Computed Lessons in Binding an Acidic Helix on Arsenate Reductase

The target is arsenate reductase (glutaredoxin) from Bacteriovoracales, possibly one domain of a longer protein. The site poses a problem of charge. One helix presents E20, I21, E23, E24 and Q25, then gives way to a loop with G26 and I27. A second helix adds E110, T113 and S114, with L116 just beyond it. Carboxylates dominate, and greasy footholds are few. A binder must satisfy the acids without adding negative charge of its own, and must also find enough surface to pack against.

Target sequence: MKKAILIHNPRCSKSRGAKEILEEQGIEFDTIDYLKDGLKEKLLSHLPSLLGLTYKEMVREKEDVYKELGLSNKNPSDKEWIQILMKHPILIERPIFIYGERAVVARPSELVTSIL

The binder is an antibody Fv, with chains VH and VL. Residues are numbered straight along each chain as shown, not by an antibody convention.

Starting design: VH: QVQLTESGPGLVAPSQSLSITCTVSGFSLTDAWIHWVRQPPGKGLEWLVVISKSGVEYYNSALKSRLSISKDNSKSQVFLKMNSLQTDDTAMYYCARGLKDPYWGQGTTLTVSS VL: DIELTQSPATLSVTPGDSVSLSCRASQSIGTVLHWYQQKSHESPRLLIKYASTLLSGIPSRFSGSGSGTDFTLSINSVETEDFGMYFCQQSVGFPYTFGGGTKLEIK

Co-folded model of the target and the binder:
Amino acid sequence: MKKAILIHNPRCSKSRGAKEILEEQGIEFDTIDYLKDGLKEKLLSHLPSLLGLTYKEMVREKEDVYKELGLSNKNPSDKEWIQILMKHPILIERPIFIYGERAVVARPSELVTSIL
Amino acid sequence: QVQLTESGPGLVAPSQSLSITCTVSGFSLTDAWIHWVRQPPGKGLEWLVVISKSGVEYYNSALKSRLSISKDNSKSQVFLKMNSLQTDDTAMYYCARGLKDPYWGQGTTLTVSS
Amino acid sequence: DIELTQSPATLSVTPGDSVSLSCRASQSIGTVLHWYQQKSHESPRLLIKYASTLLSGIPSRFSGSGSGTDFTLSINSVETEDFGMYFCQQSVGFPYTFGGGTKLEIK
């Protein structure tokens, strides 16, 4: 049985769209409200490899906290990125759908089906 | 028992508009996605549009400029509108519930002819 | 848009024959391909979802296989009730698309 997880922000239209598409496809999945509940360190450590992205590529550069931390002028290590994202989960681009050993940032929402 | 029933005008002239209604029973439109699919006589199936349980619409891009979908959850009705009809819009038009628990209506025939 | 190409266009067989129907996608769609049957004057009926999952109530003589771009619907020992049209459909992205169909007819 493949593990299926939607990293979800209910206030984001792309995230709501992704959830509805997965439900329409009949896919069983767990939902993480990452802004409310946070993301665990272990999941954050695997996200870049699941996505095929660097940490910098999976974050929202236009957020105020990105600018406040000066991240455009820094090159944080992987461990530093994990700590930054655990403290400031708003930085994480959403939604993220994880299916087995693959993940996608579903922008647009229908990209959740690309890894089924 | 789940049922979807299409109703429409049957015959329309070119350049006019189509309006067809899908009336559903046995489930709530707040729990299901409703698709429109058409089939010209003797030909294959063409997907047109879907409206999600929350009302989000996804269109066939080739037809998007001529199509609209809407629904009234309280009346258990989904509406398809198509403008600028041509003779090649002649087809059987189906409404269908999504893949999770699929059901299809019987279809309604539209003929576009002078 | 993702094009689905079905072959053959027509397949003429005698009841009891075993047959395979082909569907080829213009790009990889993983396993997100579904098979429908449509008998004369009827609405389509979903037989198989996600390439190989048989829906409840569909006879076990139907099976599906494939992934990526090449998919097959197999019917082991065709029965007279099986004659009609067969369509593949992908739901990997919008627009959803159908193949052109394969007509299964009595020889």

In the starting model, VH covers the first helix: W33 packs on E20, I21 and E24, H35 hydrogen-bonds to E24, and S52, K53 and S54 gather around E20. VL holds Q25 through Y50, S91 and Y96, while V32 packs on L116. Structures and outcomes alike are computed predictions, judged at the modelled interface; none is a measurement. Each variant below is compared with the baseline, the best design so far.

1. The first substitution is VH G98D. G98 lies in CDR-H3 and makes only a light contact with the target's E24. G98D likely disfavors complex formation, and by a large margin, so the baseline stays. The modelled pose is too uncertain to read new contacts from. A plausible reason is charge: aspartate brings a negative group toward a glutamate.

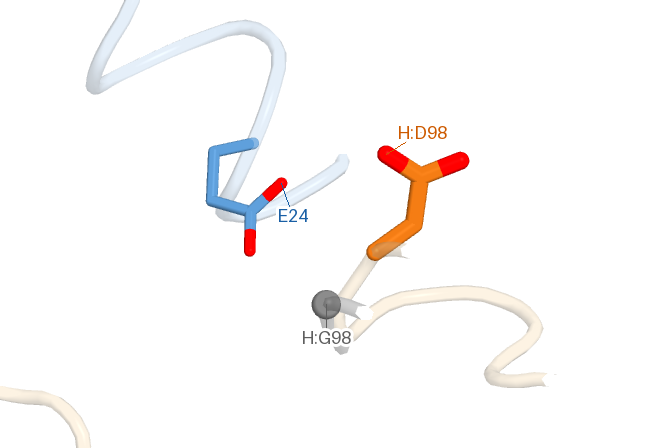
VH G98D beside the target's E24, with the old side chain in gray, the new one in orange and the target in blue. These views use one predicted model apiece and draw its polar contacts as dashes; some don't hold up in repeat predictions, and the text doesn't count them.

2. Next comes VH S54P. S54, in CDR-H2, hydrogen-bonds to the target's E20. With S54P, the predicted hold of the binder on the target loosens, and the baseline is kept. Again the variant's pose is not reliable enough to describe contacts. Proline has no hydroxyl, so the loss of the serine's hydrogen bond to E20 probably contributes.

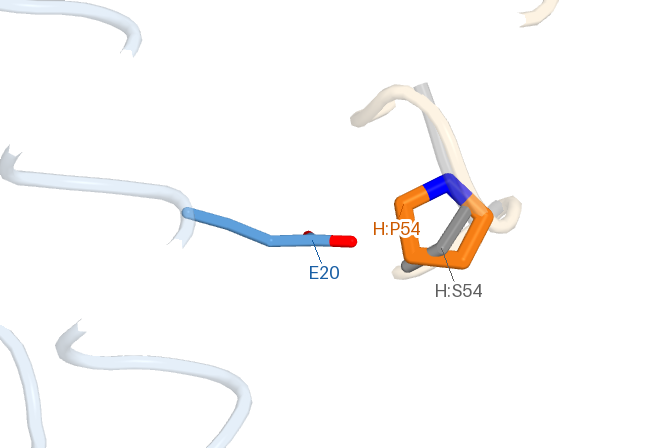
VH S54P near the target's E20, with the variant laid onto the earlier design's pose.

3. Two positions earlier in CDR-H2, the substitution is VH S52I. S52 also hydrogen-bonds to E20. All told, the S52I variant is predicted to bind the target no differently, and the baseline remains. I52 packs on E20 instead. Elsewhere, VH W33, K53 and Y58 gain hydrogen bonds, while VL V32, Y50 and S91 each lose a contact. These gains and losses may roughly cancel.

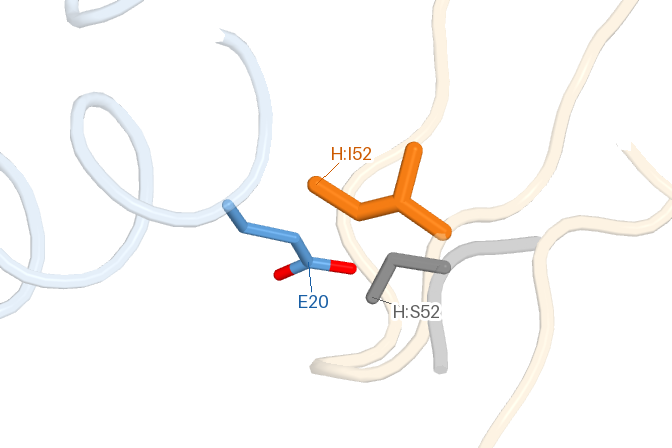
VH S52I and the target's E20.

4. The substitution here is VH Y58F, at the far end of CDR-H2. Y58 lightly touches I21 and E110 on the target. Y58F likely disfavors complex formation, and the baseline does not change. No trustworthy pose is available for F58. The substitution removes only a hydroxyl, so that polar group seems to matter beside E110, although the baseline model shows no hydrogen bond there.

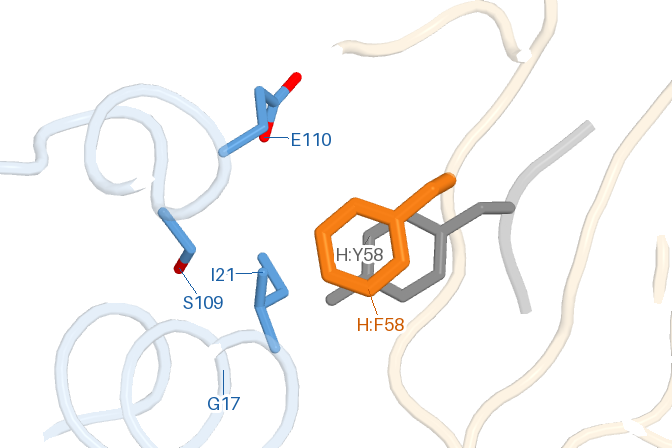
VH Y58F with the target's G17, I21, S109 and E110.

5. At the same position, VH Y58G removes the whole side chain, and with it the light contacts to I21 and E110. With Y58G, the binder's predicted hold on the target loosens greatly; the baseline stands. The pose is again too uncertain for contacts to be assigned. Glycine offers neither ring nor hydroxyl, which probably leaves this edge of the interface poorly filled.

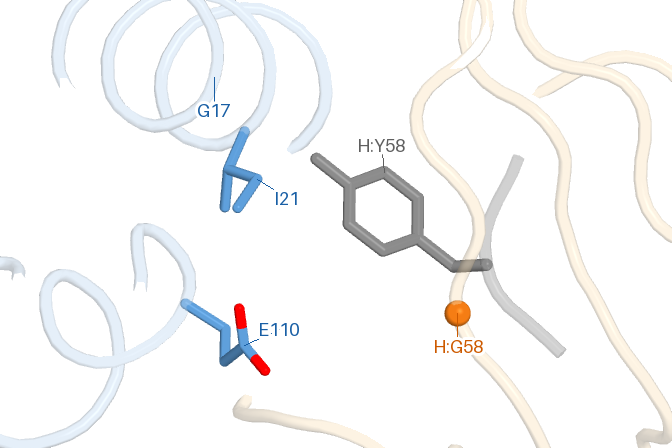
VH Y58G with the target's G17, I21 and E110.

6. VH K53T returns to the middle of CDR-H2. K53 packs on the target's E20 and forms a salt bridge with E23. All told, the K53T variant is expected to bind the target no differently, so the baseline is retained. T53 hydrogen-bonds to E20, and VH K100 now packs on G26. The new contacts may make up for the lost salt bridge.

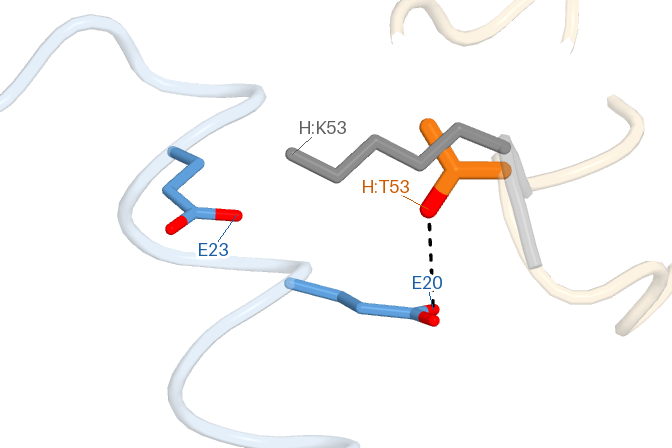
VH K53T facing the target's E20 and E23.

7. VH K53I puts a purely greasy side chain at the same place, again giving up the lysine's packing on E20 and its salt bridge with E23. K53I likely leaves complex formation unaffected, and the baseline holds. I53 only grazes E20, while VH K100 again gains packing on G26. The lysine's charge therefore appears dispensable here, even between two acids.

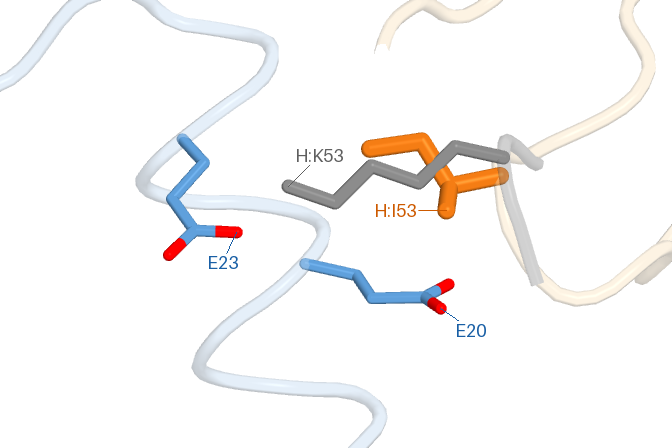
VH K53I facing the target's E20 and E23.

8. VH K53Q replaces the same lysine with a long, polar but uncharged side chain. With K53Q, the predicted hold of the binder on the target tightens, and this variant becomes the new baseline. Q53 keeps the packing on E20 and hydrogen-bonds to E23. VH W33 gains a hydrogen bond to the backbone of E20, and K100 packs on E23 and G26. Glutamine probably suits the site because it is long enough to reach both acids and polar enough to bond with one.

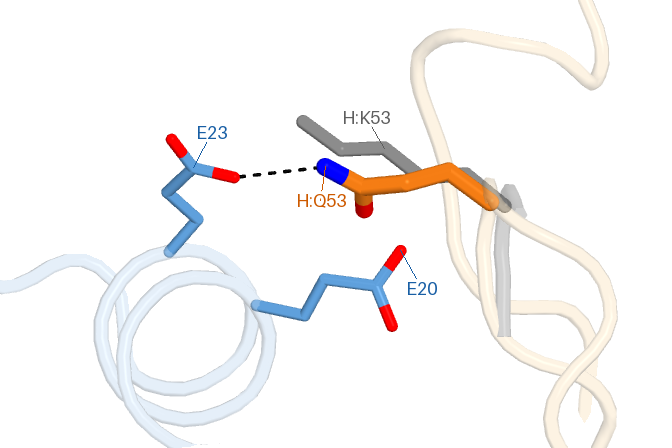
VH K53Q facing the target's E20 and E23.

9. VH G98F is made on the Q53 baseline. G98 still makes just a slight contact with E24. All told, the G98F variant is predicted to bind the target more strongly, and it is carried forward. F98 itself touches E24 no more than glycine did. Around it, VH L99 packs on Q25 and VL Y50 packs on L116, while L99 loses a backbone hydrogen bond to E24 and K100 loses its packing on E23 and G26. The direct contacts do not explain the gain; the ring's bulk may help indirectly, by favoring a better loop arrangement.

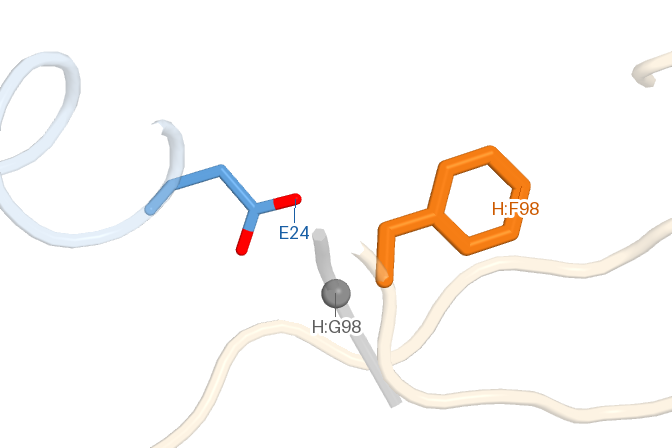
VH G98F beside the target's E24.

10. The neighboring substitution is VH L99V. In the current baseline, L99 packs on the target's Q25. L99V likely disfavors complex formation, so the baseline is unchanged. V99 makes only slight contact with E24 and Q25. K100 gains packing on G26 but loses a backbone-to-backbone hydrogen bond with E24, and contacts made by VH W33 and VL Y50 also disappear. Valine is shorter than leucine, which probably costs it the packing on Q25.

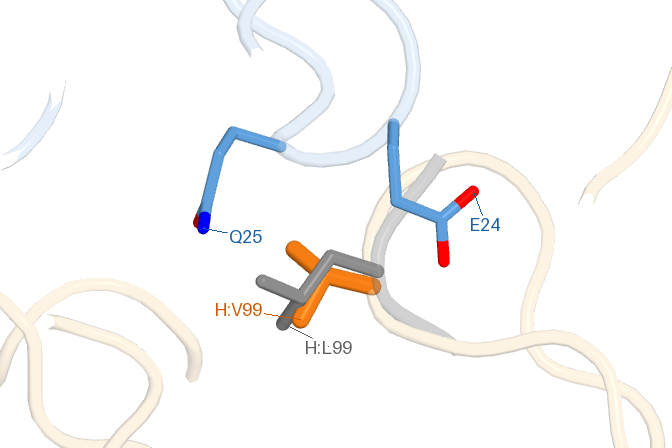
VH L99V with the target's E24 and Q25.

11. VH Q53E exchanges the baseline's glutamine, which packs on E20 and hydrogen-bonds to E23, for an acid of similar size. With Q53E, the binder's hold on the target is predicted to loosen, and Q53 stays. E53 still packs on E20 but now sets like charge close to both E20 and E23. Hydrogen bonds to E20 from VH W33 and from the backbone of S54 are lost, as is the packing of VL Y50 on L116. Charge repulsion is the likely cause.

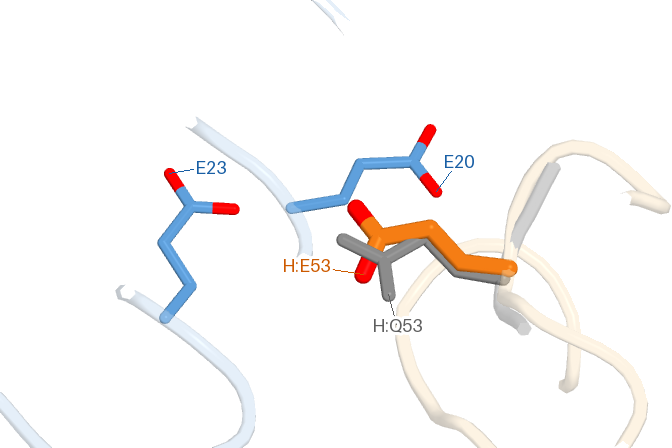
VH Q53E facing the target's E20 and E23.

12. VH F98T tests a small polar side chain where F98 lightly touches E24. All told, the F98T variant is predicted to bind the target more weakly, and F98 is kept. This happens even though T98 gains a hydrogen bond to E24. That bond evidently does not repay the loss of the larger aromatic ring, at least in the model.

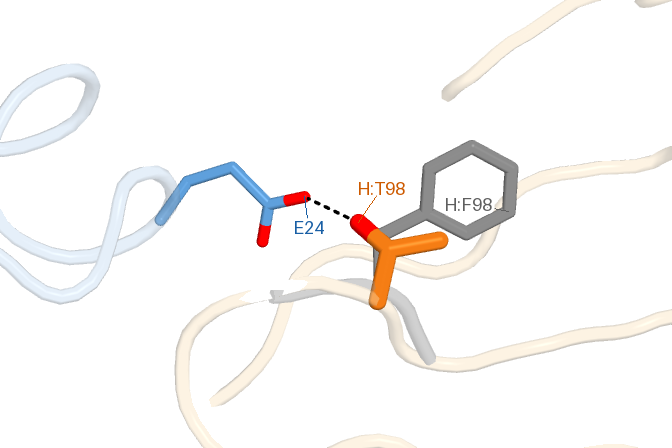
VH F98T beside the target's E24.

13. The substitution now moves to the light chain: VL V92F, in CDR-L3. V92 packs on the target's T113, and its backbone hydrogen-bonds to the same residue. V92F likely favors complex formation, and the variant becomes the new baseline. F92 keeps both contacts and extends its packing to S114. VH Y58 gains a hydrogen bond to E110 and K100 packs on E23, while K100's backbone bond with E24 and VL Y50's packing on L116 are lost. The larger side chain probably helps by covering more of the second helix.

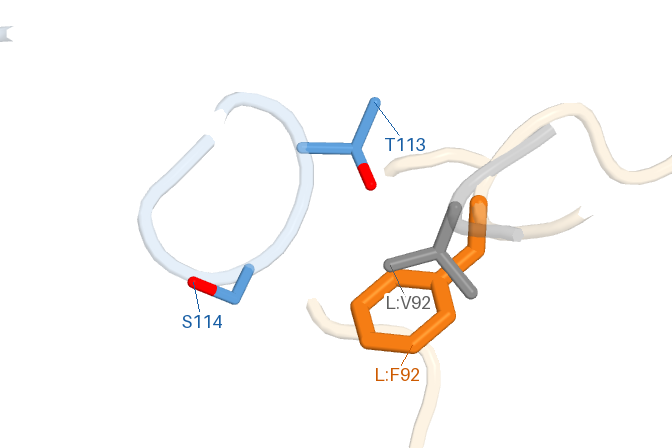
VL V92F with the target's T113 and S114.

14. VH F98S is made on this updated baseline, where F98 still has only a slight contact with E24. With F98S, the predicted hold of the binder on the target loosens greatly, and the baseline stays. S98 packs on E24, and K100 regains its backbone bond with E24 and packs on G26. In exchange, L99 loses its packing on Q25, K100 its packing on E23, and the backbone of S54 its hydrogen bond to E20. As with threonine, a small polar group seems a poor substitute for the ring.

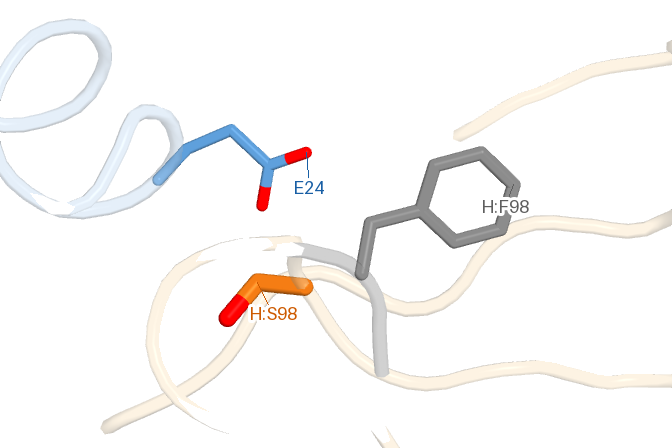
VH F98S beside the target's E24.

15. VH Y58W enlarges the aromatic side chain at the end of CDR-H2. In this baseline, Y58 packs on and hydrogen-bonds to E110. All told, the Y58W variant is predicted to bind the target much more weakly, and Y58 remains. W58 keeps both contacts with E110 and adds packing on I21, yet VH K100 loses its packing on E23 and VL F92 its packing on T113. Tryptophan's extra size may disturb these neighbors.

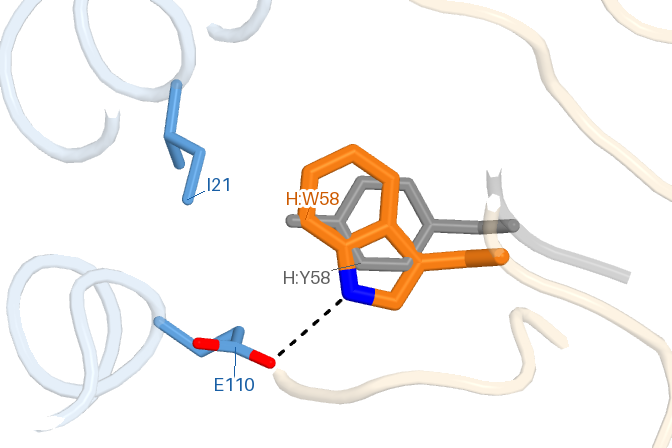
VH Y58W with the target's I21 and E110.

16. VH F98Y adds a single hydroxyl to the ring that lightly touches E24. F98Y likely disfavors complex formation, again strongly, and the baseline is kept. Y98 packs on E24 more fully, but hydrogen bonds to E20 from VH W33 and from the backbone of S54 vanish. The added polar group seems unwelcome here, though the contacts do not show why the effect is so large.

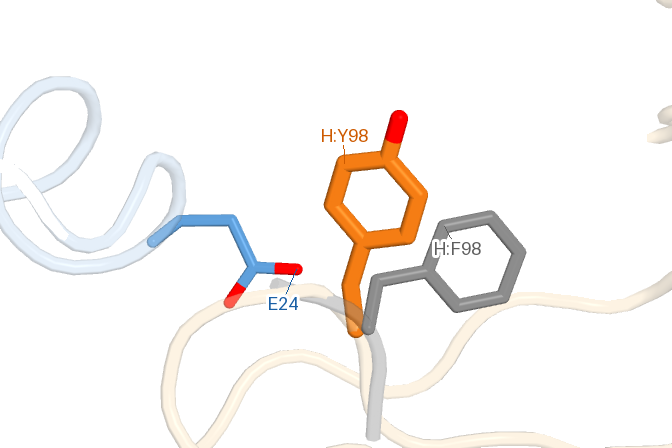
VH F98Y beside the target's E24.

The best design overall is therefore the one carrying VH K53Q, VH G98F and VL V92F. It is predicted to bind far more strongly than the starting design, and its modelled interface is confident.

Final design: VH: QVQLTESGPGLVAPSQSLSITCTVSGFSLTDAWIHWVRQPPGKGLEWLVVISQSGVEYYNSALKSRLSISKDNSKSQVFLKMNSLQTDDTAMYYCARFLKDPYWGQGTTLTVSS VL: DIELTQSPATLSVTPGDSVSLSCRASQSIGTVLHWYQQKSHESPRLLIKYASTLLSGIPSRFSGSGSGTDFTLSINSVETEDFGMYFCQQSFGFPYTFGGGTKLEIK

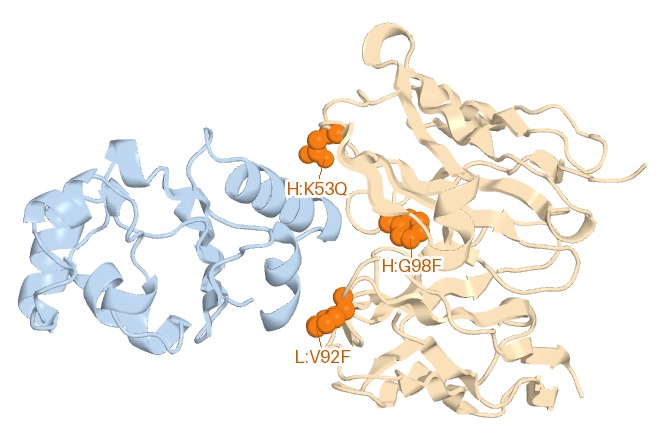
The whole final complex, with the target in pale blue, the binder in pale orange and the side chains that differ from the start as orange spheres.

What does this target want from a binder? On the acidic helix, the predictions favor neutral side chains that can hydrogen-bond. At VH 53, glutamine does best; lysine, threonine and isoleucine are roughly equal, and glutamate is worse than glutamine. Aspartate at VH 98 also fares badly, so new negative charge near E20, E23 and E24 is best avoided. S54 should not become proline, while S52 tolerates isoleucine.

VH 98 favors phenylalanine: threonine, serine and tyrosine all fall behind it, even where they gain contact with E24. A new contact is thus no guarantee of a better design. Next to it, leucine at VH 99 is preferred to the shorter valine. VH 58 favors tyrosine over phenylalanine, glycine and tryptophan, which suggests a need for both its hydroxyl and its moderate size near E110.

On the light chain, a large aromatic at position 92 is favored against T113 and S114. VL Y50, S91 and Y96 hold Q25 in the final model, as VH W33 and H35 hold the first helix, but none of these five was varied, so their importance is inferred from contacts alone. Each gain was also seen only on the baseline of its moment, and may not carry over unchanged to another design.